# Substitutions in a nanobody against a FliG domain protein

An arginine projecting from a helix marked the site, with other basic side chains and a small hydrophobic patch nearby. It belonged to the target, a flagellar motor switch protein FliG C-terminal domain-containing protein from Planctomycetota.

Target sequence: MTLEGSTPSSGTKSDETIQSFLAATGRDKKEILKLLLVMELTRDQVALLAPAVRDRSPRVCARVTSLLARNDLRDRFEEQLEGLKPGKVMILRSQFEKLHRNDDQKDKDSD

Starting nanobody: EVQLVESGGGVVQPGGSLRLSCVASRITLSYSIIAWYRQTPGNQRDWLATIDEDGDTNYADSVKGRFTVSRDNAKNTVYLQMNSLRPEDTALYYCRDLFKNYWGQGTLVTVSS

Predicted starting complex, target first:
């Protein structure tokens, strides 16, 4: 299946892309996530991505953490931290708070 | 404060070319994922192209082969080269930092005979 049909706003296309992401590994997972980043996802759709906070890839973790922070999904983010080593939990929370703080900056959006 | 500023829009005939620029202050574009979008009145913004931290690019089918995104790190600028322009390319064009979710103000491209 190609991912070239990633036109924003279609619920069916977004849901298919989310399912492909969740099923993918390695390079494919990183590439599909880049498509998700450009799509207009609902808050409920972004919440489905939360398990990828636990991914082995630092890029996948960081990009998913950004999506959760932008959509004010702290509870879903925190759920993923259970059982992780304390040092990793500290790093992920720091990333979430930095990205959440930047996302609250409204001056660029209102210009 | 982060600012993204698009420029290079204008009026061009069908078949013509334009190069848009997206210049950033207070962020380094080579550390981010930058995307180009366009918007026509009454419609949502359409994604066109992305350039990531490694310089890898992706394109929407509607512009593949006609538009090229590139980056000049020395100028902290991302470009959108638009060739073979068509009337349906008429739109307000935006750059966006996908990681921090910052948008520019847009630059208008009009393709008309």

All structures and changes in binding described here were computed, and none was measured. Numbering runs sequentially along each chain, without an antibody scheme.

That arginine, Arg63, initially lay against the binder's Ile33 in CDR1, the first binding loop. In CDR2, Asp52, Glu53 and Asp54 formed salt bridges with target Lys34, Arg63 and Arg59, respectively. The CDR3 backbone hydrogen-bonded to target Ser66 and Arg70, while framework Tyr37 and Trp47 met target Val38. In each round, a script made substitutions in the incumbent, the best design so far.

## Round 1: leucine 98 to methionine, phenylalanine 99 to isoleucine, asparagine 101 to aspartate

The variant ranked higher and became the incumbent. In a shifted pose, binder Met98 lay against target Leu37 and Val38, and Ile99 against target Arg63, with both backbone hydrogen bonds intact. Binder Asp101 only grazed target Arg70 and Arg101. Added nonpolar contact or a negative charge near those arginines may have helped.

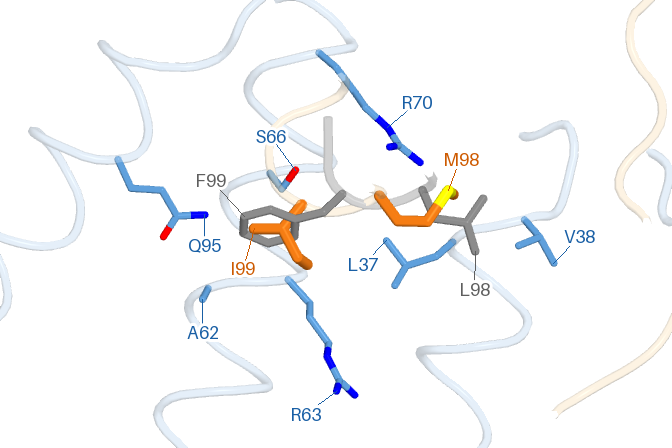
Phenylalanine 99 to isoleucine and leucine 98 to methionine (old side chains gray, new orange), with target Leu37, Val38 and Arg63 (blue). Dashes in these pictures mark polar contacts in a single prediction; a bond that most other predictions lack is treated as absent in the text.

## Round 2: asparagine 58 to glycine, arginine 96 to serine

Computed binding went down sharply, and the incumbent stayed. Binder Asn58 had brushed target Lys34, and Arg96 had sat near the like charge of target Arg70. Removing that repulsion might have seemed useful, yet the variant could not be placed reliably. The contacts did not explain the loss.

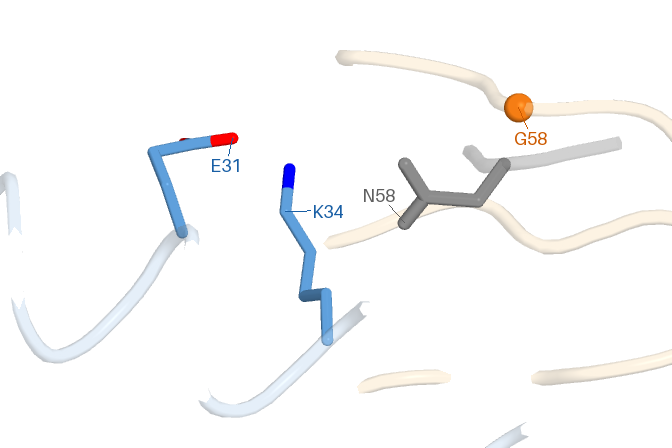
Asparagine 58 to glycine, with target Glu31 and Lys34.

## Round 3: aspartate 52 to histidine, glutamate 53 to arginine, lysine 100 to arginine

This was a far poorer predicted binder, with no dependable pose. Binder Lys100 had scarcely reached target Leu99, but the two acids had paired with target Lys34 and Arg63. Removing both, and setting an arginine opposite an arginine, probably turned attraction into repulsion.

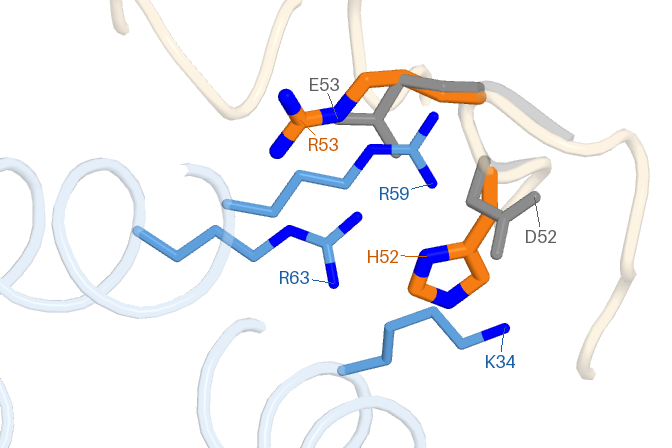
Aspartate 52 to histidine and glutamate 53 to arginine, overlaid on the earlier pose, with target Lys34, Arg59 and Arg63.

## Round 4: lysine 100 to glutamine, tyrosine 102 to serine

The predicted effect was negative. The pose shifted, and binder Gln100 skimmed target Lys98, Leu99 and Arg101, where lysine had skimmed only Leu99. Neither residue at binder position 102 made steady contact, so the interface offered no clear cause.

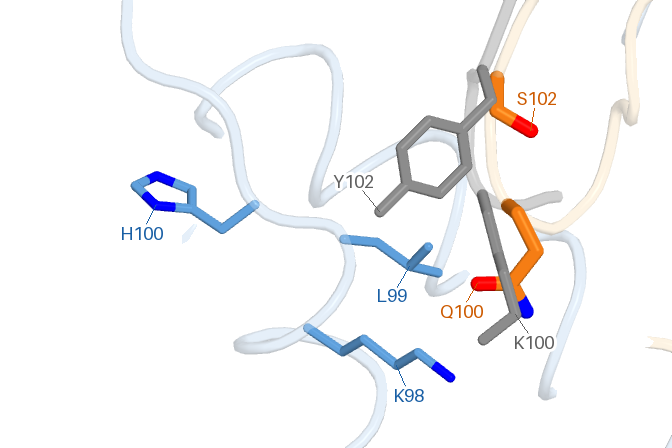
Lysine 100 to glutamine and tyrosine 102 to serine, with target Lys98, Leu99 and His100.

## Round 5: isoleucine 33 to aspartate, tyrosine 102 to histidine

The pair was predicted to diminish binding. Binder Ile33 had rested against target Lys34 and Arg63. As the pose moved, Asp33 formed a salt bridge with Arg63, binder Glu53 gained one with target Arg59, and binder His102 grazed target Asn102. The new bridges may not have repaid the lost packing and the cost of stripping water from a carboxylate.

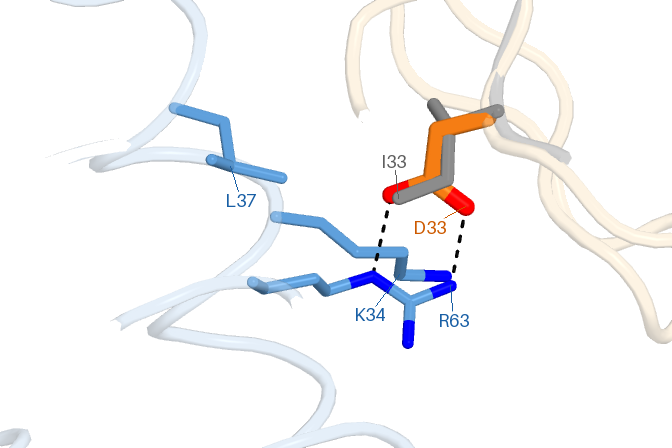
Isoleucine 33 to aspartate, with target Lys34, Leu37 and Arg63.

## Round 6: lysine 100 to arginine, tyrosine 102 to glycine

This design ranked lower. Despite a shift in pose, binder position 100 still only brushed target Leu99, and position 102 had no steady partner. The contacts gave no explanation, though glycine might have loosened the base of CDR3.

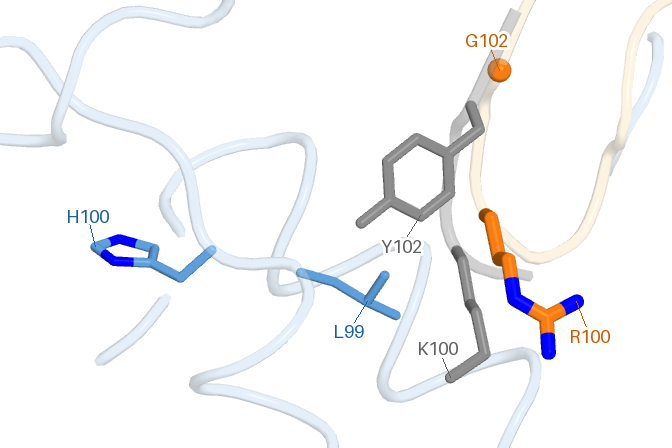
Lysine 100 to arginine and tyrosine 102 to glycine, with target Leu99 and His100.

## Round 7: aspartate 54 to glutamine, lysine 100 to valine

The predicted effect was strongly negative, and no reliable pose emerged. Neutral glutamine could not reproduce the salt bridge from binder Asp54 to target Arg59. That seemed the likelier cause, given the marginal contact of binder Lys100, but the substitutions were not tested separately.

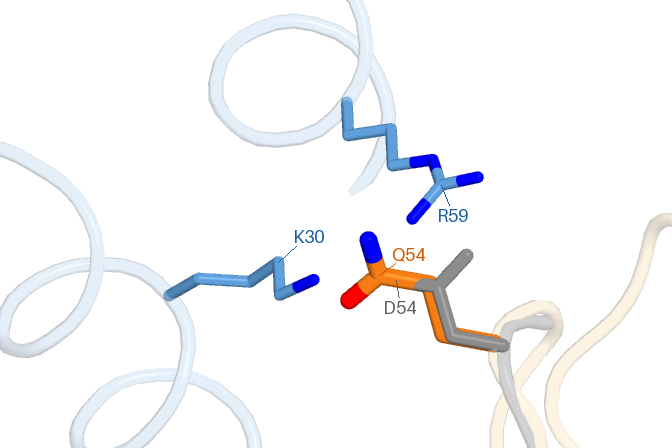
Aspartate 54 to glutamine, overlaid on the earlier pose, with target Lys30 and Arg59.

## Round 8: methionine 98 to leucine, isoleucine 99 to tyrosine

Computed binding went up, and both substitutions were carried forward. The restored Leu98 made the same contacts as methionine. Binder Tyr99 gave up the backbone bond to target Ser66 but lay against Ser66 and Arg63 and hydrogen-bonded to the latter. A broad ring with a polar tip plausibly suited arginine, which offers both a flat surface and hydrogen-bond donors.

The adjusted pose also brought hydrogen bonds from binder Tyr37 to the target's Val38 backbone and from binder Asn58 to target Lys34, plus a salt bridge between binder Glu53 and target Arg59.

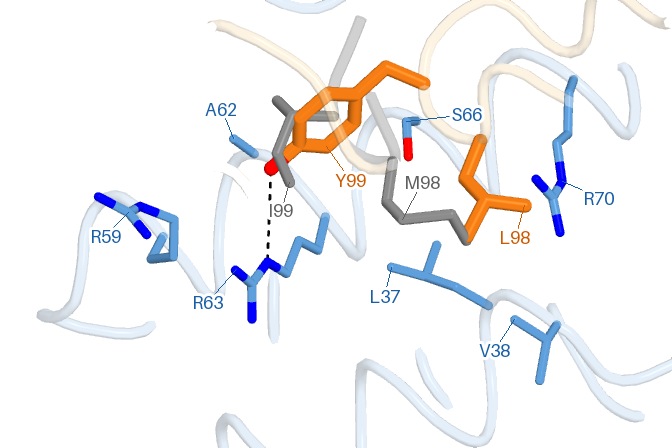
Methionine 98 to leucine and isoleucine 99 to tyrosine, with target Leu37, Val38, Arg63 and Ser66.

## Round 9: aspartate 52 to serine, arginine 96 to lysine, tyrosine 99 to threonine

The variant ranked far lower and was set aside. Target Lys34 lost its bonds to binder positions 52 and 58, pairing with binder Asp56 instead. Thr99 made a backbone bond to target Ser66 but lacked tyrosine's hold on Arg63, while Lys96 remained near the like charge of target Arg70. The smaller side chains at 52 and 99 probably surrendered more than the new bonds supplied.

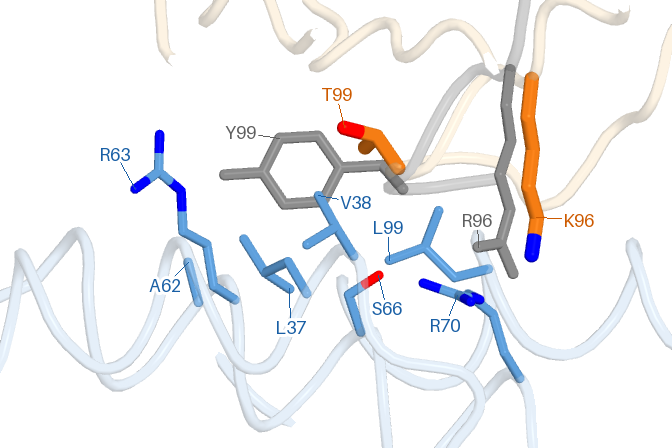
Tyrosine 99 to threonine and arginine 96 to lysine, with target Arg63, Ser66 and Arg70.

## Round 10: threonine 50 to lysine, tyrosine 102 to arginine

These substitutions were predicted to diminish binding greatly. Binder Thr50 and Tyr102 had lightly touched target Val38 and Gln105, respectively. In a different pose, Lys50 grazed target Lys34 and Arg102 found no steady partner. Two extra positive charges may have been unwelcome on this basic surface.

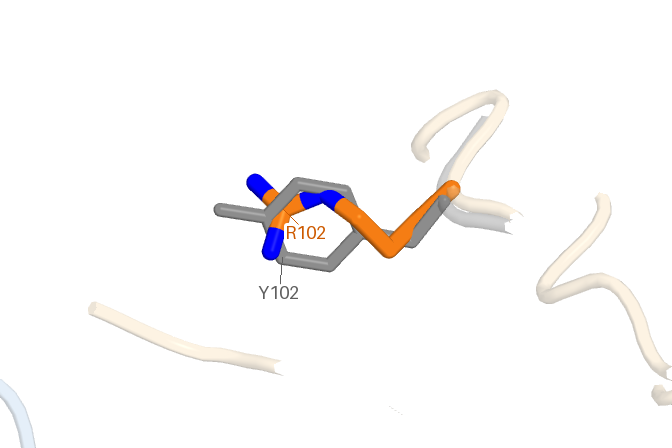
Tyrosine 102 to arginine, with the old binder overlaid on the new pose and no target residue near enough to draw.

## Round 11: tyrosine 59 to phenylalanine, tyrosine 99 to arginine, lysine 100 to phenylalanine

The result was a poorer predicted binder. Binder position 59 had no steady contact either way, while Arg99 lost tyrosine's packing and hydrogen bond with target Arg63. With the pose shifted, binder Phe100 lay against target Lys98 and binder Asp101 bridged to target Arg70, but binder Glu53 lost its bridge to target Arg59. The losses around Arg59 and Arg63 apparently outweighed the gains.

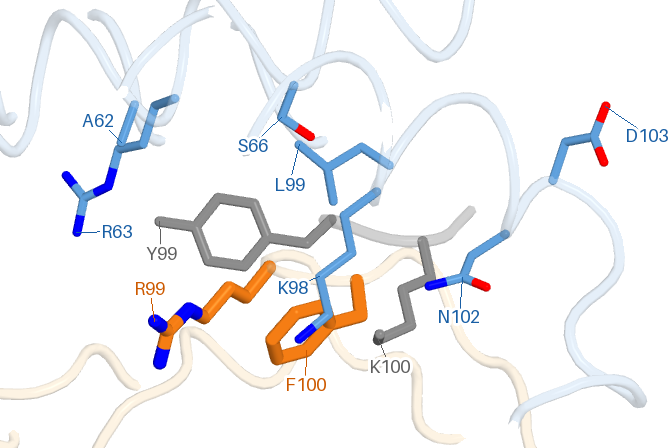
Tyrosine 99 to arginine and lysine 100 to phenylalanine, with target Arg63, Ser66, Lys98 and Leu99.

## Round 12: isoleucine 33 to phenylalanine, aspartate 52 to tyrosine, aspartate 56 to leucine

Computed binding went down steeply. Binder Phe33 added contact with target Leu37, two acids near target Glu31 disappeared, and the shifted CDR1 reached target Lys98 and Asn102. However, Tyr52 met target Lys34 without a salt bridge, and Leu56 made no steady contact. Binder Glu53 also let go of target Arg59, and binder Asn58 lost its bond to Lys34. Extra packing seemed a poor exchange for CDR2's polar network.

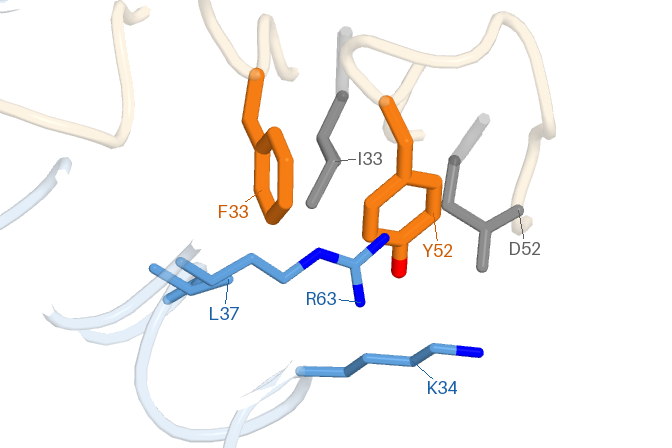
Aspartate 52 to tyrosine and isoleucine 33 to phenylalanine, with target Lys34, Leu37 and Arg63.

## Round 13: serine 32 to glutamate, lysine 100 to arginine

The pair was predicted to boost binding, giving a new incumbent. Binder Ser32 had lacked a steady partner, whereas the longer, charged Glu32 formed a salt bridge with target Lys98. Binder position 100 went from grazing target Asn102 to lying against Lys98, although close to its positive charge and that of target Arg101. The pose shifted, and binder Tyr37 lost its hydrogen bond.

The new bridge was the likelier benefit, since Arg100 had also appeared in two lower-ranked variants, but neither substitution was tried alone.

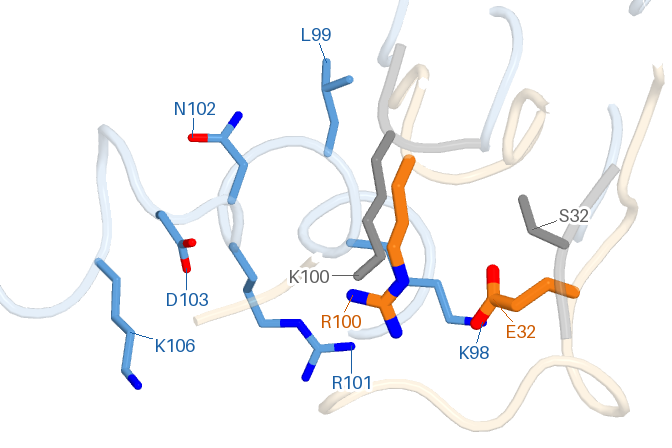
Lysine 100 to arginine and serine 32 to glutamate, with target Lys98, Arg101 and Asn102.

## Round 14: leucine 98 to isoleucine, arginine 100 to histidine

The predicted effect was negative, so the incumbent remained. In a shifted pose, binder Ile98 kept contact with target Val38, adding Leu37 and a backbone bond to Arg70. His100 settled on target Leu99 instead of Lys98. Binder Glu32 lost its salt bridge and Tyr99 its contact with target Ala62, which may have cost more than was gained.

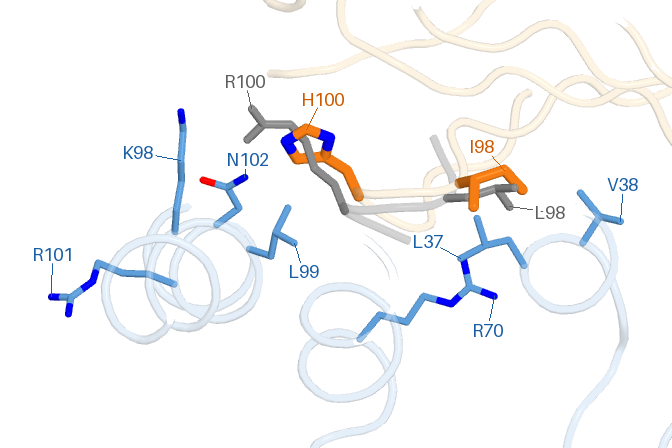
Arginine 100 to histidine and leucine 98 to isoleucine, with target Leu37, Val38, Lys98 and Leu99.

## Round 15: isoleucine 33 to methionine, asparagine 58 to aspartate, aspartate 101 to asparagine

This combination ranked lower. Binder position 33 left target Arg63 for Lys34 and Leu37. Asp58 turned a hydrogen bond with Lys34 into a salt bridge but approached the like charge of target Glu31, while Asn101 stayed against target Arg70. The pose moved and binder Glu32 again lost its bridge, leaving several plausible causes.

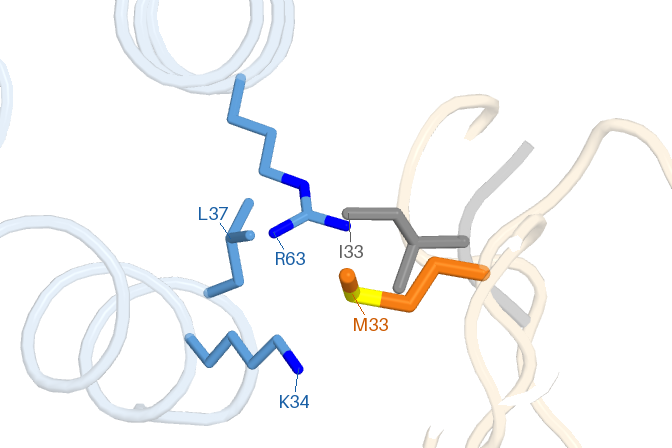
Isoleucine 33 to methionine, with target Lys34, Leu37 and Arg63.

## Round 16: isoleucine 33 to valine, glutamate 53 to serine, tyrosine 99 to proline

The variant was a much poorer predicted binder, and its placement was uncertain. All three replaced residues had touched target Arg63. Serine could not keep glutamate's bridges to target Arg59 and Arg63, valine had less reach, and proline removed the aromatic ring while constraining the backbone. Together they probably dismantled the hold on Arg63.

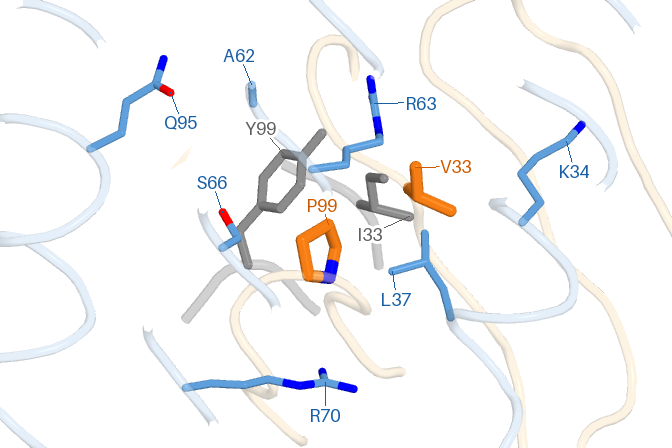
Tyrosine 99 to proline and isoleucine 33 to valine, with target Ala62, Arg63 and Ser66.

## The resulting design

The incumbent from round 13 was the best overall and a far better predicted binder than the start, with a confidently modelled interface. It carried serine 32 to glutamate, phenylalanine 99 to tyrosine, lysine 100 to arginine and asparagine 101 to aspartate.

Final sequence: EVQLVESGGGVVQPGGSLRLSCVASRITLSYEIIAWYRQTPGNQRDWLATIDEDGDTNYADSVKGRFTVSRDNAKNTVYLQMNSLRPEDTALYYCRDLYRDYWGQGTLVTVSS

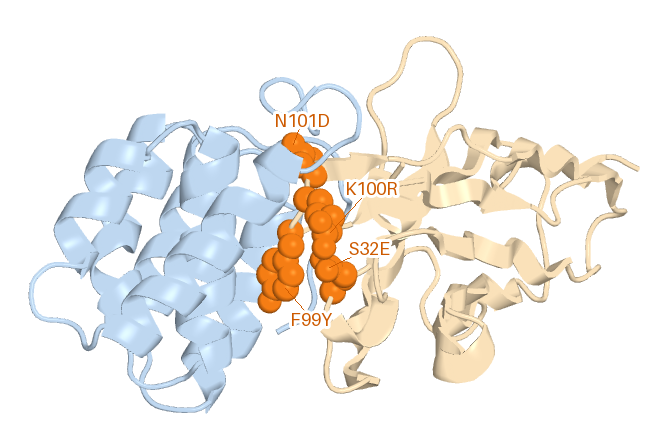
The whole final complex, with the target pale blue, the binder pale orange and side chains that differ from the start as orange spheres.

## What this target wanted from a binder

The predictions favored acids facing the target's basic residues: binder Asp52, Glu53 and Asp54 against target Lys34, Arg59 and Arg63, and Glu32 against target Lys98. Neutral Asn58 bonded to Lys34 without adding charge near target Glu31.

They also favored packing around target Arg63, from a branched aliphatic residue at binder position 33 and a tyrosine at 99. Hydrophobic Leu98 and Trp47 on the binder covered target Val38, while Arg100 and Asp101 lay against target Lys98 and Arg70.

Because substitutions always came in groups, the cautions remained inferences. Every variant that removed an acid from binder positions 52 to 54 ranked far lower. Those replacing binder Ile33, Arg96 or Tyr102 also fell, although the contacts of the last two did not show why. The predictions likewise argued against adding positive charge to CDR2, and against gaining a salt bridge at the expense of the packing around Arg63.